# Side-chain changes in an antibody Fv against an HTH iclR-type domain-containing protein

The target, an HTH iclR-type domain-containing protein or one domain of it: MPSLSRDTQRKYDIIRAIDHMDRPSLQDISEATGIPAGTVKRQLTSIREEFKVKILFIRDPSSPEGAMGYYALEGWGILDPNSFRVHFGDSTS

The starting antibody Fv: VH: EVQLVESGGGLVQPGGSLRLSCAASGFTFSDYYMNWVRQAPGKGLEWVSWIDHNGDRIYYADSVKGRFTISRDNAKNSLSLQMNSLRDEDTAVYYCARGSRLGSSRRMDVWGQGTTVTVSS VL: DIQMTQSPSSVSASVGDRVTITCRASQGVYSALAWYQQKPGKAPKFLIYAASKLYSGVPSRFSGSGSGTDFTLTISSLQPEDFATYYCLQYLSFPLTFGGGTKVEIK

This is the structural model for those sequences.
Amino acid sequence: MPSLSRDTQRKYDIIRAIDHMDRPSLQDISEATGIPAGTVKRQLTSIREEFKVKILFIRDPSSPEGAMGYYALEGWGILDPNSFRVHFGDSTS
Amino acid sequence: EVQLVESGGGLVQPGGSLRLSCAASGFTFSDYYMNWVRQAPGKGLEWVSWIDHNGDRIYYADSVKGRFTISRDNAKNSLSLQMNSLRDEDTAVYYCARGSRLGSSRRMDVWGQGTTVTVSS
Amino acid sequence: DIQMTQSPSSVSASVGDRVTITCRASQGVYSALAWYQQKPGKAPKFLIYAASKLYSGVPSRFSGSGSGTDFTLTISSLQPEDFATYYCLQYLSFPLTFGGGTKVEIK
Repeated sequence: MPSLSRDTQRKYDIIRAIDHMDRPSLQDISEATGIPAGTVKRQLTSIREEFKVKILFIRDPSSPEGAMGYYALEGWGILDPNSFRVHFGDSTS
Repeated sequence: EVQLVESGGGLVQPGGSLRLSCAASGFTFSDYYMNWVRQAPGKGLEWVSWIDHNGDRIYYADSVKGRFTISRDNAKNSLSLQMNSLRDEDTAVYYCARGSRLGSSRRMDVWGQGTTVTVSS
Repeated sequence: DIQMTQSPSSVSASVGDRVTITCRASQGVYSALAWYQQKPGKAPKFLIYAASKLYSGVPSRFSGSGSGTDFTLTISSLQPEDFATYYCLQYLSFPLTFGGGTKVEIK
């Protein structure tokens, strides 16, 4: 497999985490990937733009101020989900 | 001071039912996800159930699905576990355990001292 | 379901020894791993989250490392109060699963 840049590796780690986790919050993704939460949020913007991956933030309607929610992977954009999971879905690093 | 206090444990025969309660204090209970975890005598920890902050999402360990029901009453700051069709292997100390605030719900940070359930013929 | 295997099941060590406990996941959990300490007759205490981050108030002699499937908890210089059973927990996905525990005994 070709080597990925660090920036691309980080983006794929975030996509992998969202694909594997059940309704992950920003902090869940941050803790799972080891990437600071502010960086995850910024990278999510880049992921949506660069790969056209559809990642929604689904707000918890029962949150007292609506500040809480989770991320959902709703579309893979230019990425193929089967190929991605075969080649990059392994979290054994 | 954050406190969780379990109650409702006791001796029950196989096939019986028991309801556990957990009283929460010292924090805004409705902001937190909650768990039940159990430990059989001389054995390790086993996660039993999880409930989100308002009771909309609930998960169970396979060993208790269909027999146990987790619920919460945010007005009373209480968590409950209704246990039906009890079996010998349900004998354990049952702990109430707090998840983190909203958005960090999966790991547990504060535990009660536990209540003992004994299922014996 | 993700199974967690701890080893060893028990270890005997002297005060001042370095103690290392391992936890292995049946499939990768990234860094979504916590460590707990439990003394006899007491509830578990939270030690480490995100594989390596110390919870508030935990002594610095405790450290965690690893990612993916292989994780370690290290006590750099064992103290008498560290006599306890230690559990890992994966919290990536439901069902949440604990390791079987490692009992640390002071010689």

The site centres on a helical stretch of the target that carries Gln27, Asp28, Glu31 and Ala32. It also takes in the helical residues Arg16, Ala17, His20 and Met21, a loop at Asp22 and Arg23, and another loop around Ser62.

Binder residues carry H: for the heavy chain or L: for the light chain, and residues without a prefix belong to the target. Numbering is sequential along each chain. All structures and outcomes here are computed, so every statement about binding is a prediction rather than a measurement. Each round compares a variant with the working design, the best-ranked sequence up to that point.

## Round 1: L:Ser31Leu

Problem: Is the L:Ser31Leu variant predicted to bind the target more strongly?

Solution: Yes, it is predicted to bind far more strongly, and it becomes the working design. Serine and leucine at this CDR-L1 position make the same backbone-to-backbone hydrogen bond with target Ala32. The new hydrogen bonds form elsewhere: H:Ser104 and H:Ser105 reach Asp28, and H:Arg57 reaches the Asp22 backbone. Leucine may therefore help indirectly, by altering how the Fv sits.

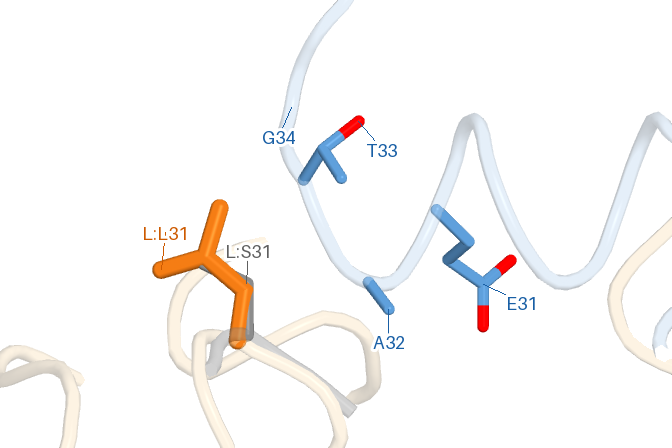
L:Ser31Leu beside target Glu31, Ala32, Thr33 and Gly34, with the old side chain gray, the new one orange and target residues blue. Here and below, any dashes link polar atoms that lie close in one sampled model; some don't hold up in repeat predictions, and the text doesn't count them.

## Round 2: H:Leu102Asp

Problem: If we make H:Leu102Asp, do we expect to lose affinity?

Solution: No, we expect to gain it, and the change is carried forward. In the working design this CDR-H3 leucine only grazes target Gln27, and aspartate has no lasting contact. A charged group may suit a largely unengaged position better than a hydrophobic one, but the contacts do not explain the gain.

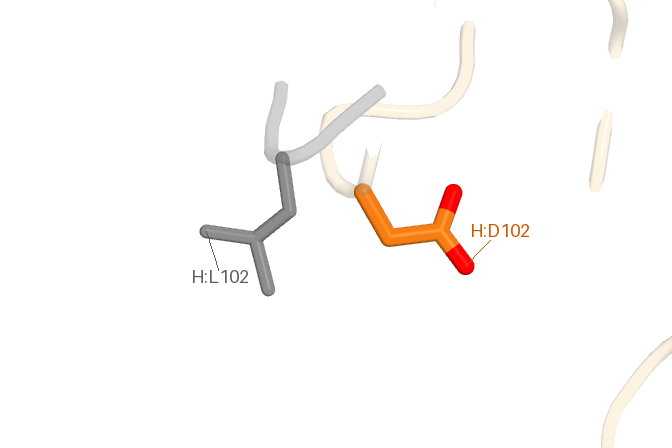
H:Leu102Asp, with no target residue near enough to draw.

## Round 3: L:Leu31Lys

Problem: Assume L:Leu31Lys is introduced. Is binding predicted to drop?

Solution: Yes, it is predicted to drop, so leucine stays. Lysine keeps the backbone hydrogen bond to target Ala32 and also rests against Gly34. An added contact is thus no guarantee of improvement, and the cause of the drop is unclear.

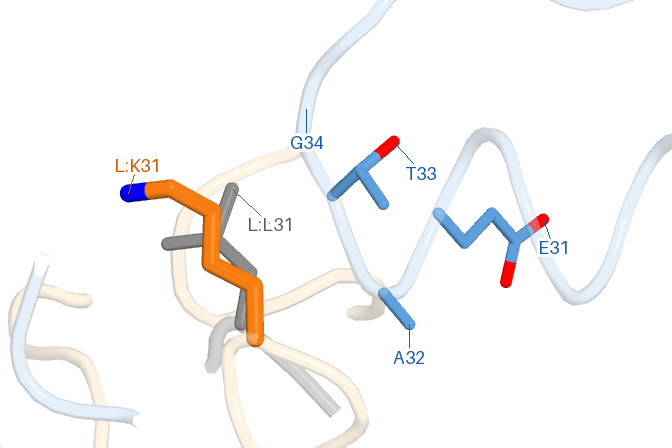
L:Leu31Lys near target Ala32 and Gly34.

## Round 4: L:Tyr91Lys

Problem: After L:Tyr91Lys, is the Fv expected to bind more or less avidly?

Solution: Less avidly, by prediction, and tyrosine is retained. This CDR-L3 tyrosine both hydrogen-bonds to target Glu31 and lies against it, whereas lysine offers a salt bridge. Elsewhere, L:Ala32 meets target Ala32 and the L:Phe94 backbone bonds to Asp22, but H:Tyr59 loses its bond to Asp22 and H:Asp52 comes near the like-charged Asp60. The new charge pair probably fails to repay the lost ring packing and these shifts.

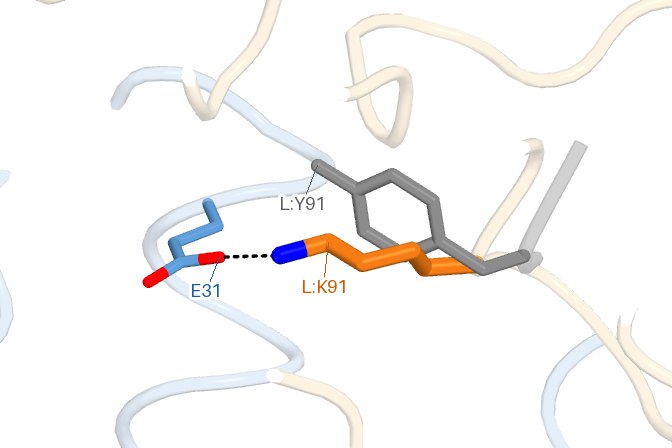
L:Tyr91Lys beside target Glu31.

## Round 5: H:Arg106Met

Problem: Is the H:Arg106Met variant likely to gain or lose predicted affinity?

Solution: It is predicted to lose a great deal, and the change is set aside. This CDR-H3 arginine forms a salt bridge with target Asp28, hydrogen-bonds to the backbones of Met21 and Asp22, and presses against Met21 and Asp28. Methionine merely touches Asp22, as L:Phe94 now does, while H:Arg57 leaves Tyr70. A long side chain seems insufficient without arginine's charge and hydrogen-bond donors.

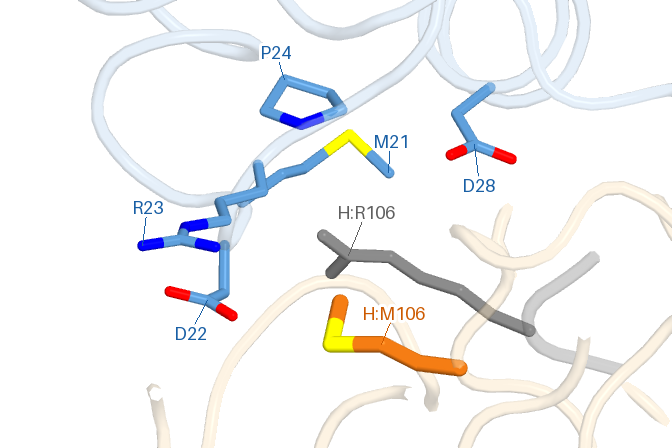
H:Arg106Met with target Met21, Asp22 and Asp28.

## Round 6: L:Leu31Asn

Problem: Is L:Leu31Asn an upgrade?

Solution: No, it is a predicted downgrade, and the working design keeps leucine. Asparagine preserves the backbone bond to target Ala32 and adds packing against that residue. It is close to leucine in size but polar, though nothing in the contacts shows why it fares worse.

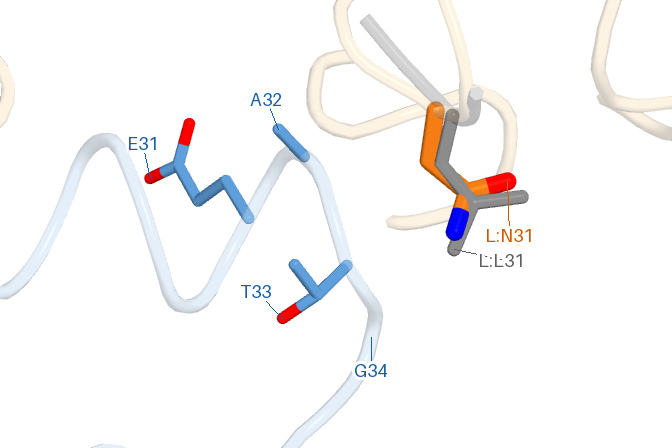
L:Leu31Asn alongside target Glu31 through Gly34.

## Round 7: H:Arg107Ala

Problem: Is the H:Arg107Ala variant predicted to bind more strongly?

Solution: No, it is predicted to bind far more weakly, so arginine remains. Shortening this CDR-H3 side chain removes its salt bridge with target Glu31, and alanine makes no stable contact in return. H:Ser104 also loses its hydrogen bond to Asp28. The arginine probably both complements the acidic helix and helps hold its own loop in place.

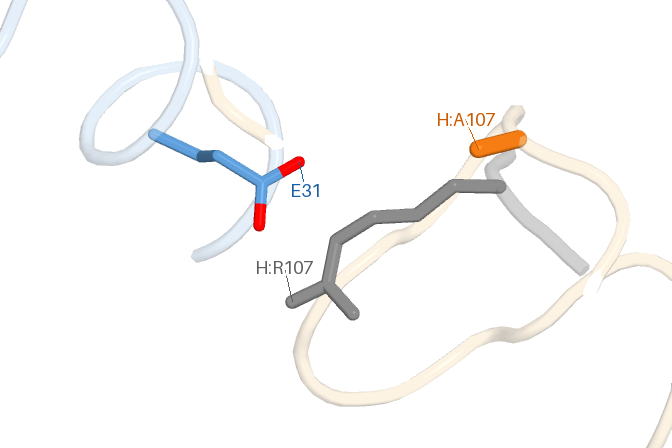
H:Arg107Ala near target Glu31.

## Round 8: L:Leu31Met

Problem: If we make L:Leu31Met, do we lose affinity in the model?

Solution: Yes, predicted affinity falls, and the change is dropped. The backbone bond to target Ala32 persists, while H:Arg57 loses its packing against Tyr70. Since methionine is also nonpolar, hydrophobicity alone does not seem to account for leucine's advantage.

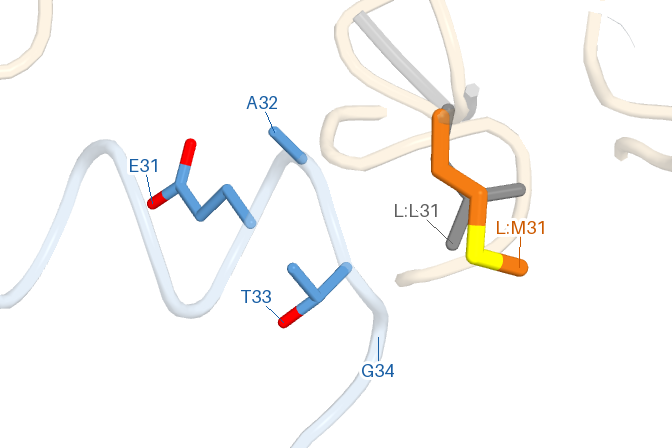
L:Leu31Met beside target Ala32, Thr33 and Gly34.

## Round 9: H:Arg106Ser

Problem: Assume H:Arg106Ser is introduced. Is binding predicted to drop?

Solution: Yes, it is predicted to drop steeply, and arginine is kept. Serine holds none of arginine's contacts with target Met21, Asp22 and Asp28. Packing is also lost between H:Arg57 and Tyr70 and between L:Ala50 and Glu31. H:Ser104 picks up hydrogen bonds to Asp28 and the Asp22 backbone, but these apparently cannot replace a long, positively charged side chain.

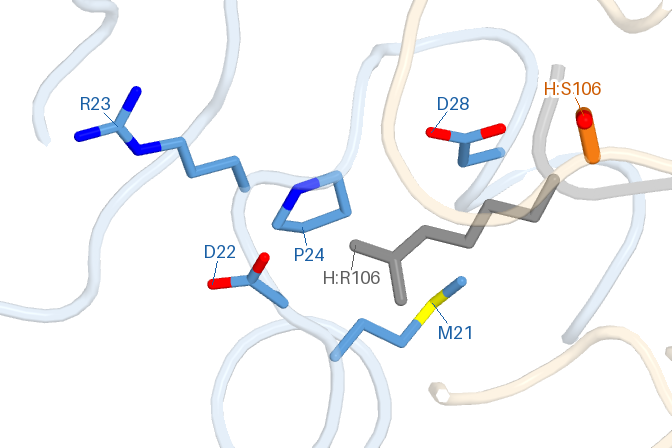
H:Arg106Ser with target Met21 through Pro24 and Asp28.

## Round 10: H:Arg106Leu

Problem: After H:Arg106Leu, is the Fv expected to bind more or less avidly?

Solution: Far less avidly, the model predicts, so the working design is unchanged. Leucine can neither pair with target Asp28 nor donate side-chain hydrogen bonds to the Met21 and Asp22 backbones, and it finds no stable contact. H:Arg57 gains a salt bridge with Asp22 but leaves Tyr70. With methionine, serine and leucine all faring badly, this position appears to need reach, charge and hydrogen bonding together.

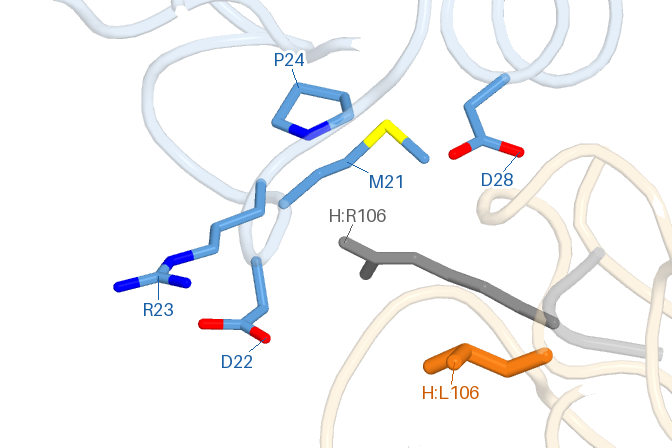
H:Arg106Leu near target Met21, Asp22 and Asp28.

## Round 11: L:Ala50His

Problem: Is the L:Ala50His variant likely to gain or lose predicted affinity?

Solution: A large loss is predicted, and alanine stays. This small CDR-L2 residue sits against target Glu31. With histidine, the complex cannot be modelled reliably, so the new contacts are unknown. One plausible reading is that an imidazole ring is too bulky so close to the helix.

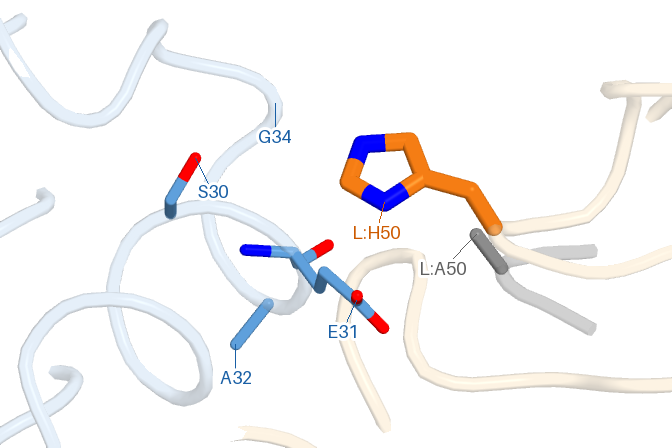
L:Ala50His with target Ser30, Glu31, Ala32 and Gly34.

## Round 12: L:Ala32Trp

Problem: Is L:Ala32Trp an upgrade?

Solution: No, it is predicted to be a severe downgrade and is not adopted. The CDR-L1 alanine only brushes target Ala32, but light contact need not mean spare room. The tryptophan variant yields no trustworthy placement on the target, so crowding by its large indole ring remains an inference.

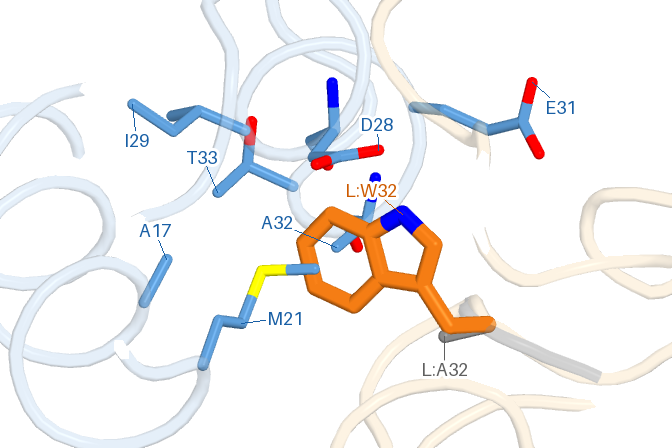
L:Ala32Trp laid onto the working design's pose, with target residues including Ala17, Met21, Asp28, Glu31 and Ala32.

## Round 13: H:Ser104Tyr

Problem: Is the H:Ser104Tyr variant predicted to bind more strongly?

Solution: No, it is predicted to bind more weakly, and serine is retained. This CDR-H3 serine nestles against target Asp28 and Glu31, bonding to Asp28 through its hydroxyl and to Glu31 through its backbone. Tyrosine lies against Gln27 and Glu31 but makes neither bond. Although H:Arg107 adds packing with Glu31, the acidic surface seems better served by a small hydrogen-bond donor.

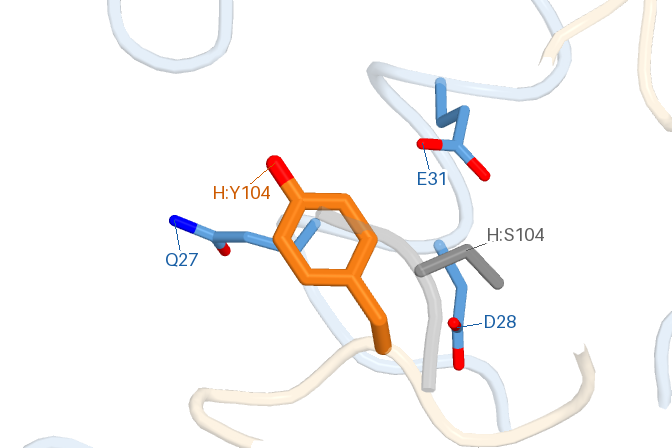
H:Ser104Tyr beside target Gln27, Asp28 and Glu31.

## Round 14: L:Ala50Ser

Problem: If we make L:Ala50Ser, do we expect to lose affinity?

Solution: No, predicted affinity is about the same, and with no clear gain the working design keeps alanine. Serine rests against target Glu31 just as alanine does. Taken with the histidine result, this suggests that small size matters more here than polarity.

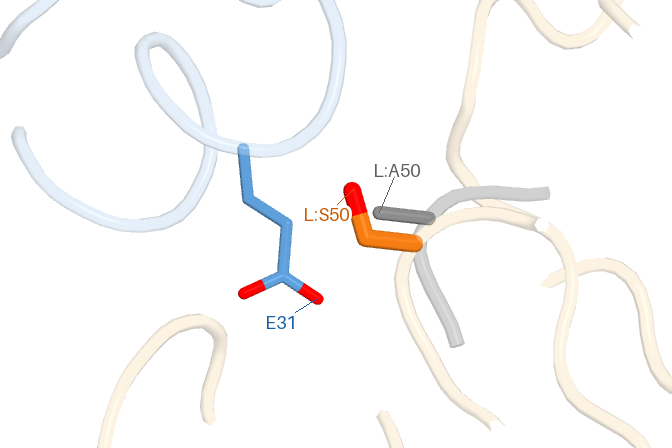
L:Ala50Ser next to target Glu31.

## Round 15: L:Tyr30Leu

Problem: Assume L:Tyr30Leu is introduced. Is binding predicted to drop?

Solution: No, it is predicted to rise, and the change joins the working design. Tyrosine at this CDR-L1 position contacts target Ala17, Ala32 and Ser91. Leucine keeps both alanines and exchanges Ser91 for Arg16. Elsewhere, H:His53 gains a hydrogen bond to the Ser62 backbone and packing against Ser62 and Ser63. The smaller aliphatic side chain may fit the alanine patch better and let CDR-H2 settle against the target loop.

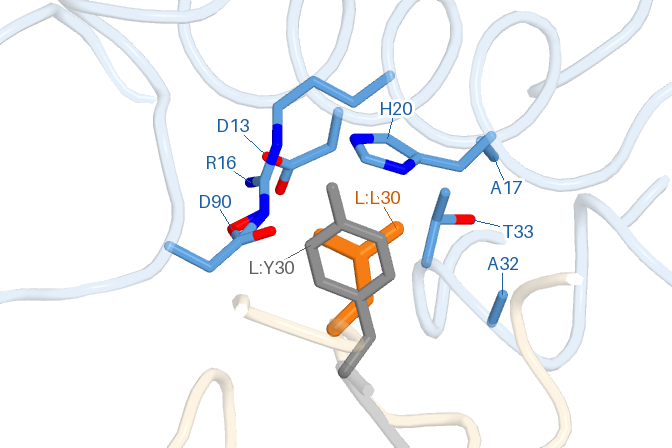
L:Tyr30Leu with target residues including Arg16, Ala17, His20 and Ala32.

## Round 16: L:Val29Ile

Problem: After L:Val29Ile, is the Fv expected to bind more or less avidly?

Solution: Apparently neither; modelled binding looks about unchanged, and valine stays. Neither residue makes a lasting target contact from this CDR-L1 position, which fits a neutral exchange between similar branched side chains.

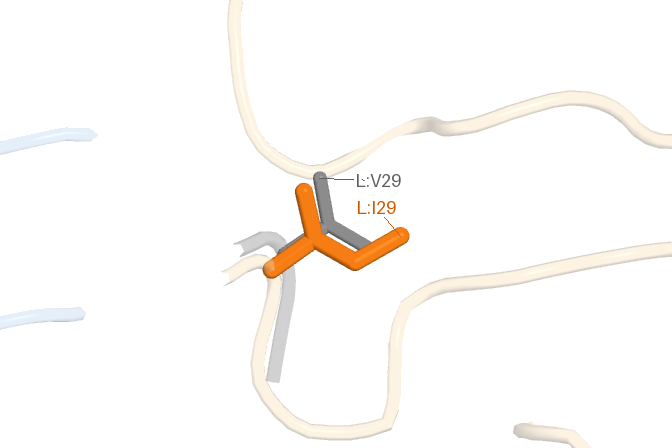
L:Val29Ile, with no target residue close enough to show.

## Round 17: L:Leu31Arg

Problem: Is the L:Leu31Arg variant likely to gain or lose predicted affinity?

Solution: Likely neither; predicted affinity holds, and leucine is kept. The backbone bond to target Ala32 remains, L:Ala32 gains packing against that same residue, and H:Arg57 loses Tyr70. The contacts do not explain why arginine is tolerated when lysine is not, and the comparison is imperfect because the working design now carries L:Leu30.

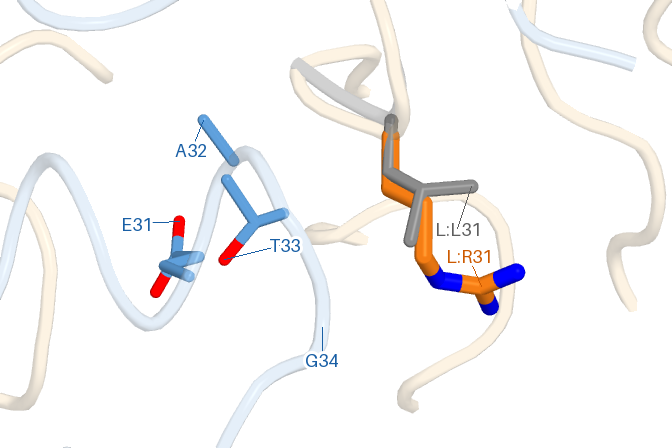
L:Leu31Arg alongside target Glu31 through Gly34.

## The best-ranked design

The best design combines L:Ser31Leu, H:Leu102Asp and L:Tyr30Leu. It is predicted to bind far better than the start, and its interface is modelled with confidence.

Its sequence: VH: EVQLVESGGGLVQPGGSLRLSCAASGFTFSDYYMNWVRQAPGKGLEWVSWIDHNGDRIYYADSVKGRFTISRDNAKNSLSLQMNSLRDEDTAVYYCARGSRDGSSRRMDVWGQGTTVTVSS VL: DIQMTQSPSSVSASVGDRVTITCRASQGVLLALAWYQQKPGKAPKFLIYAASKLYSGVPSRFSGSGSGTDFTLTISSLQPEDFATYYCLQYLSFPLTFGGGTKVEIK

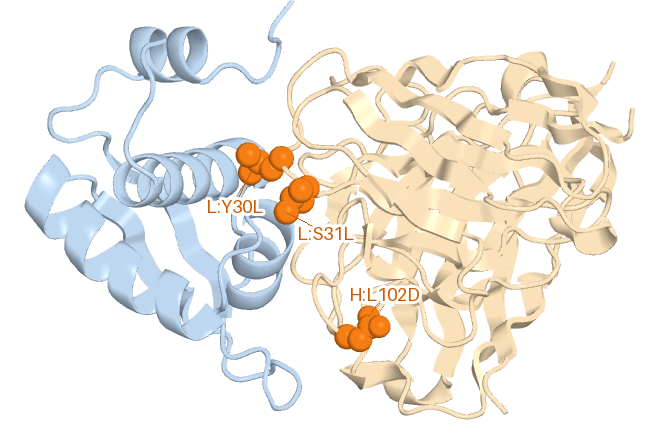
The whole final complex, with the target pale blue, the binder pale orange and the side chains that differ from the start as orange spheres.

## What this target wants from a binder

The predictions favor positive charge and hydrogen-bond donors facing the acidic helix. H:Arg106 pairs with target Asp28 while holding the Met21 and Asp22 backbones, and H:Arg107 pairs with Glu31. Every replacement tried for either arginine brings a large predicted loss. Around them, the models prefer a small hydroxyl at H:Ser104 and a ring that both packs and hydrogen-bonds at L:Tyr91, where lysine's charge is no substitute.

In CDR-L1, the predictions favor L:Leu30 against target Arg16, Ala17 and Ala32. L:Leu31 bonds through its backbone and outranks serine, lysine, asparagine and methionine, while arginine is comparable, so no simple side-chain rule emerges. H:Asp102 is preferred to leucine despite lacking a stable contact. CDR-H2 extends the modelled interface to Asp22, Arg23 and the Ser62 loop, though its side-chain preferences are untested.

The predictions also favor keeping residues small where the Fv lies close to the helix: alanine or serine at L:50, and alanine at L:32. They argue against bulky rings at those positions or at H:104, and against giving up H:Arg106 or H:Arg107.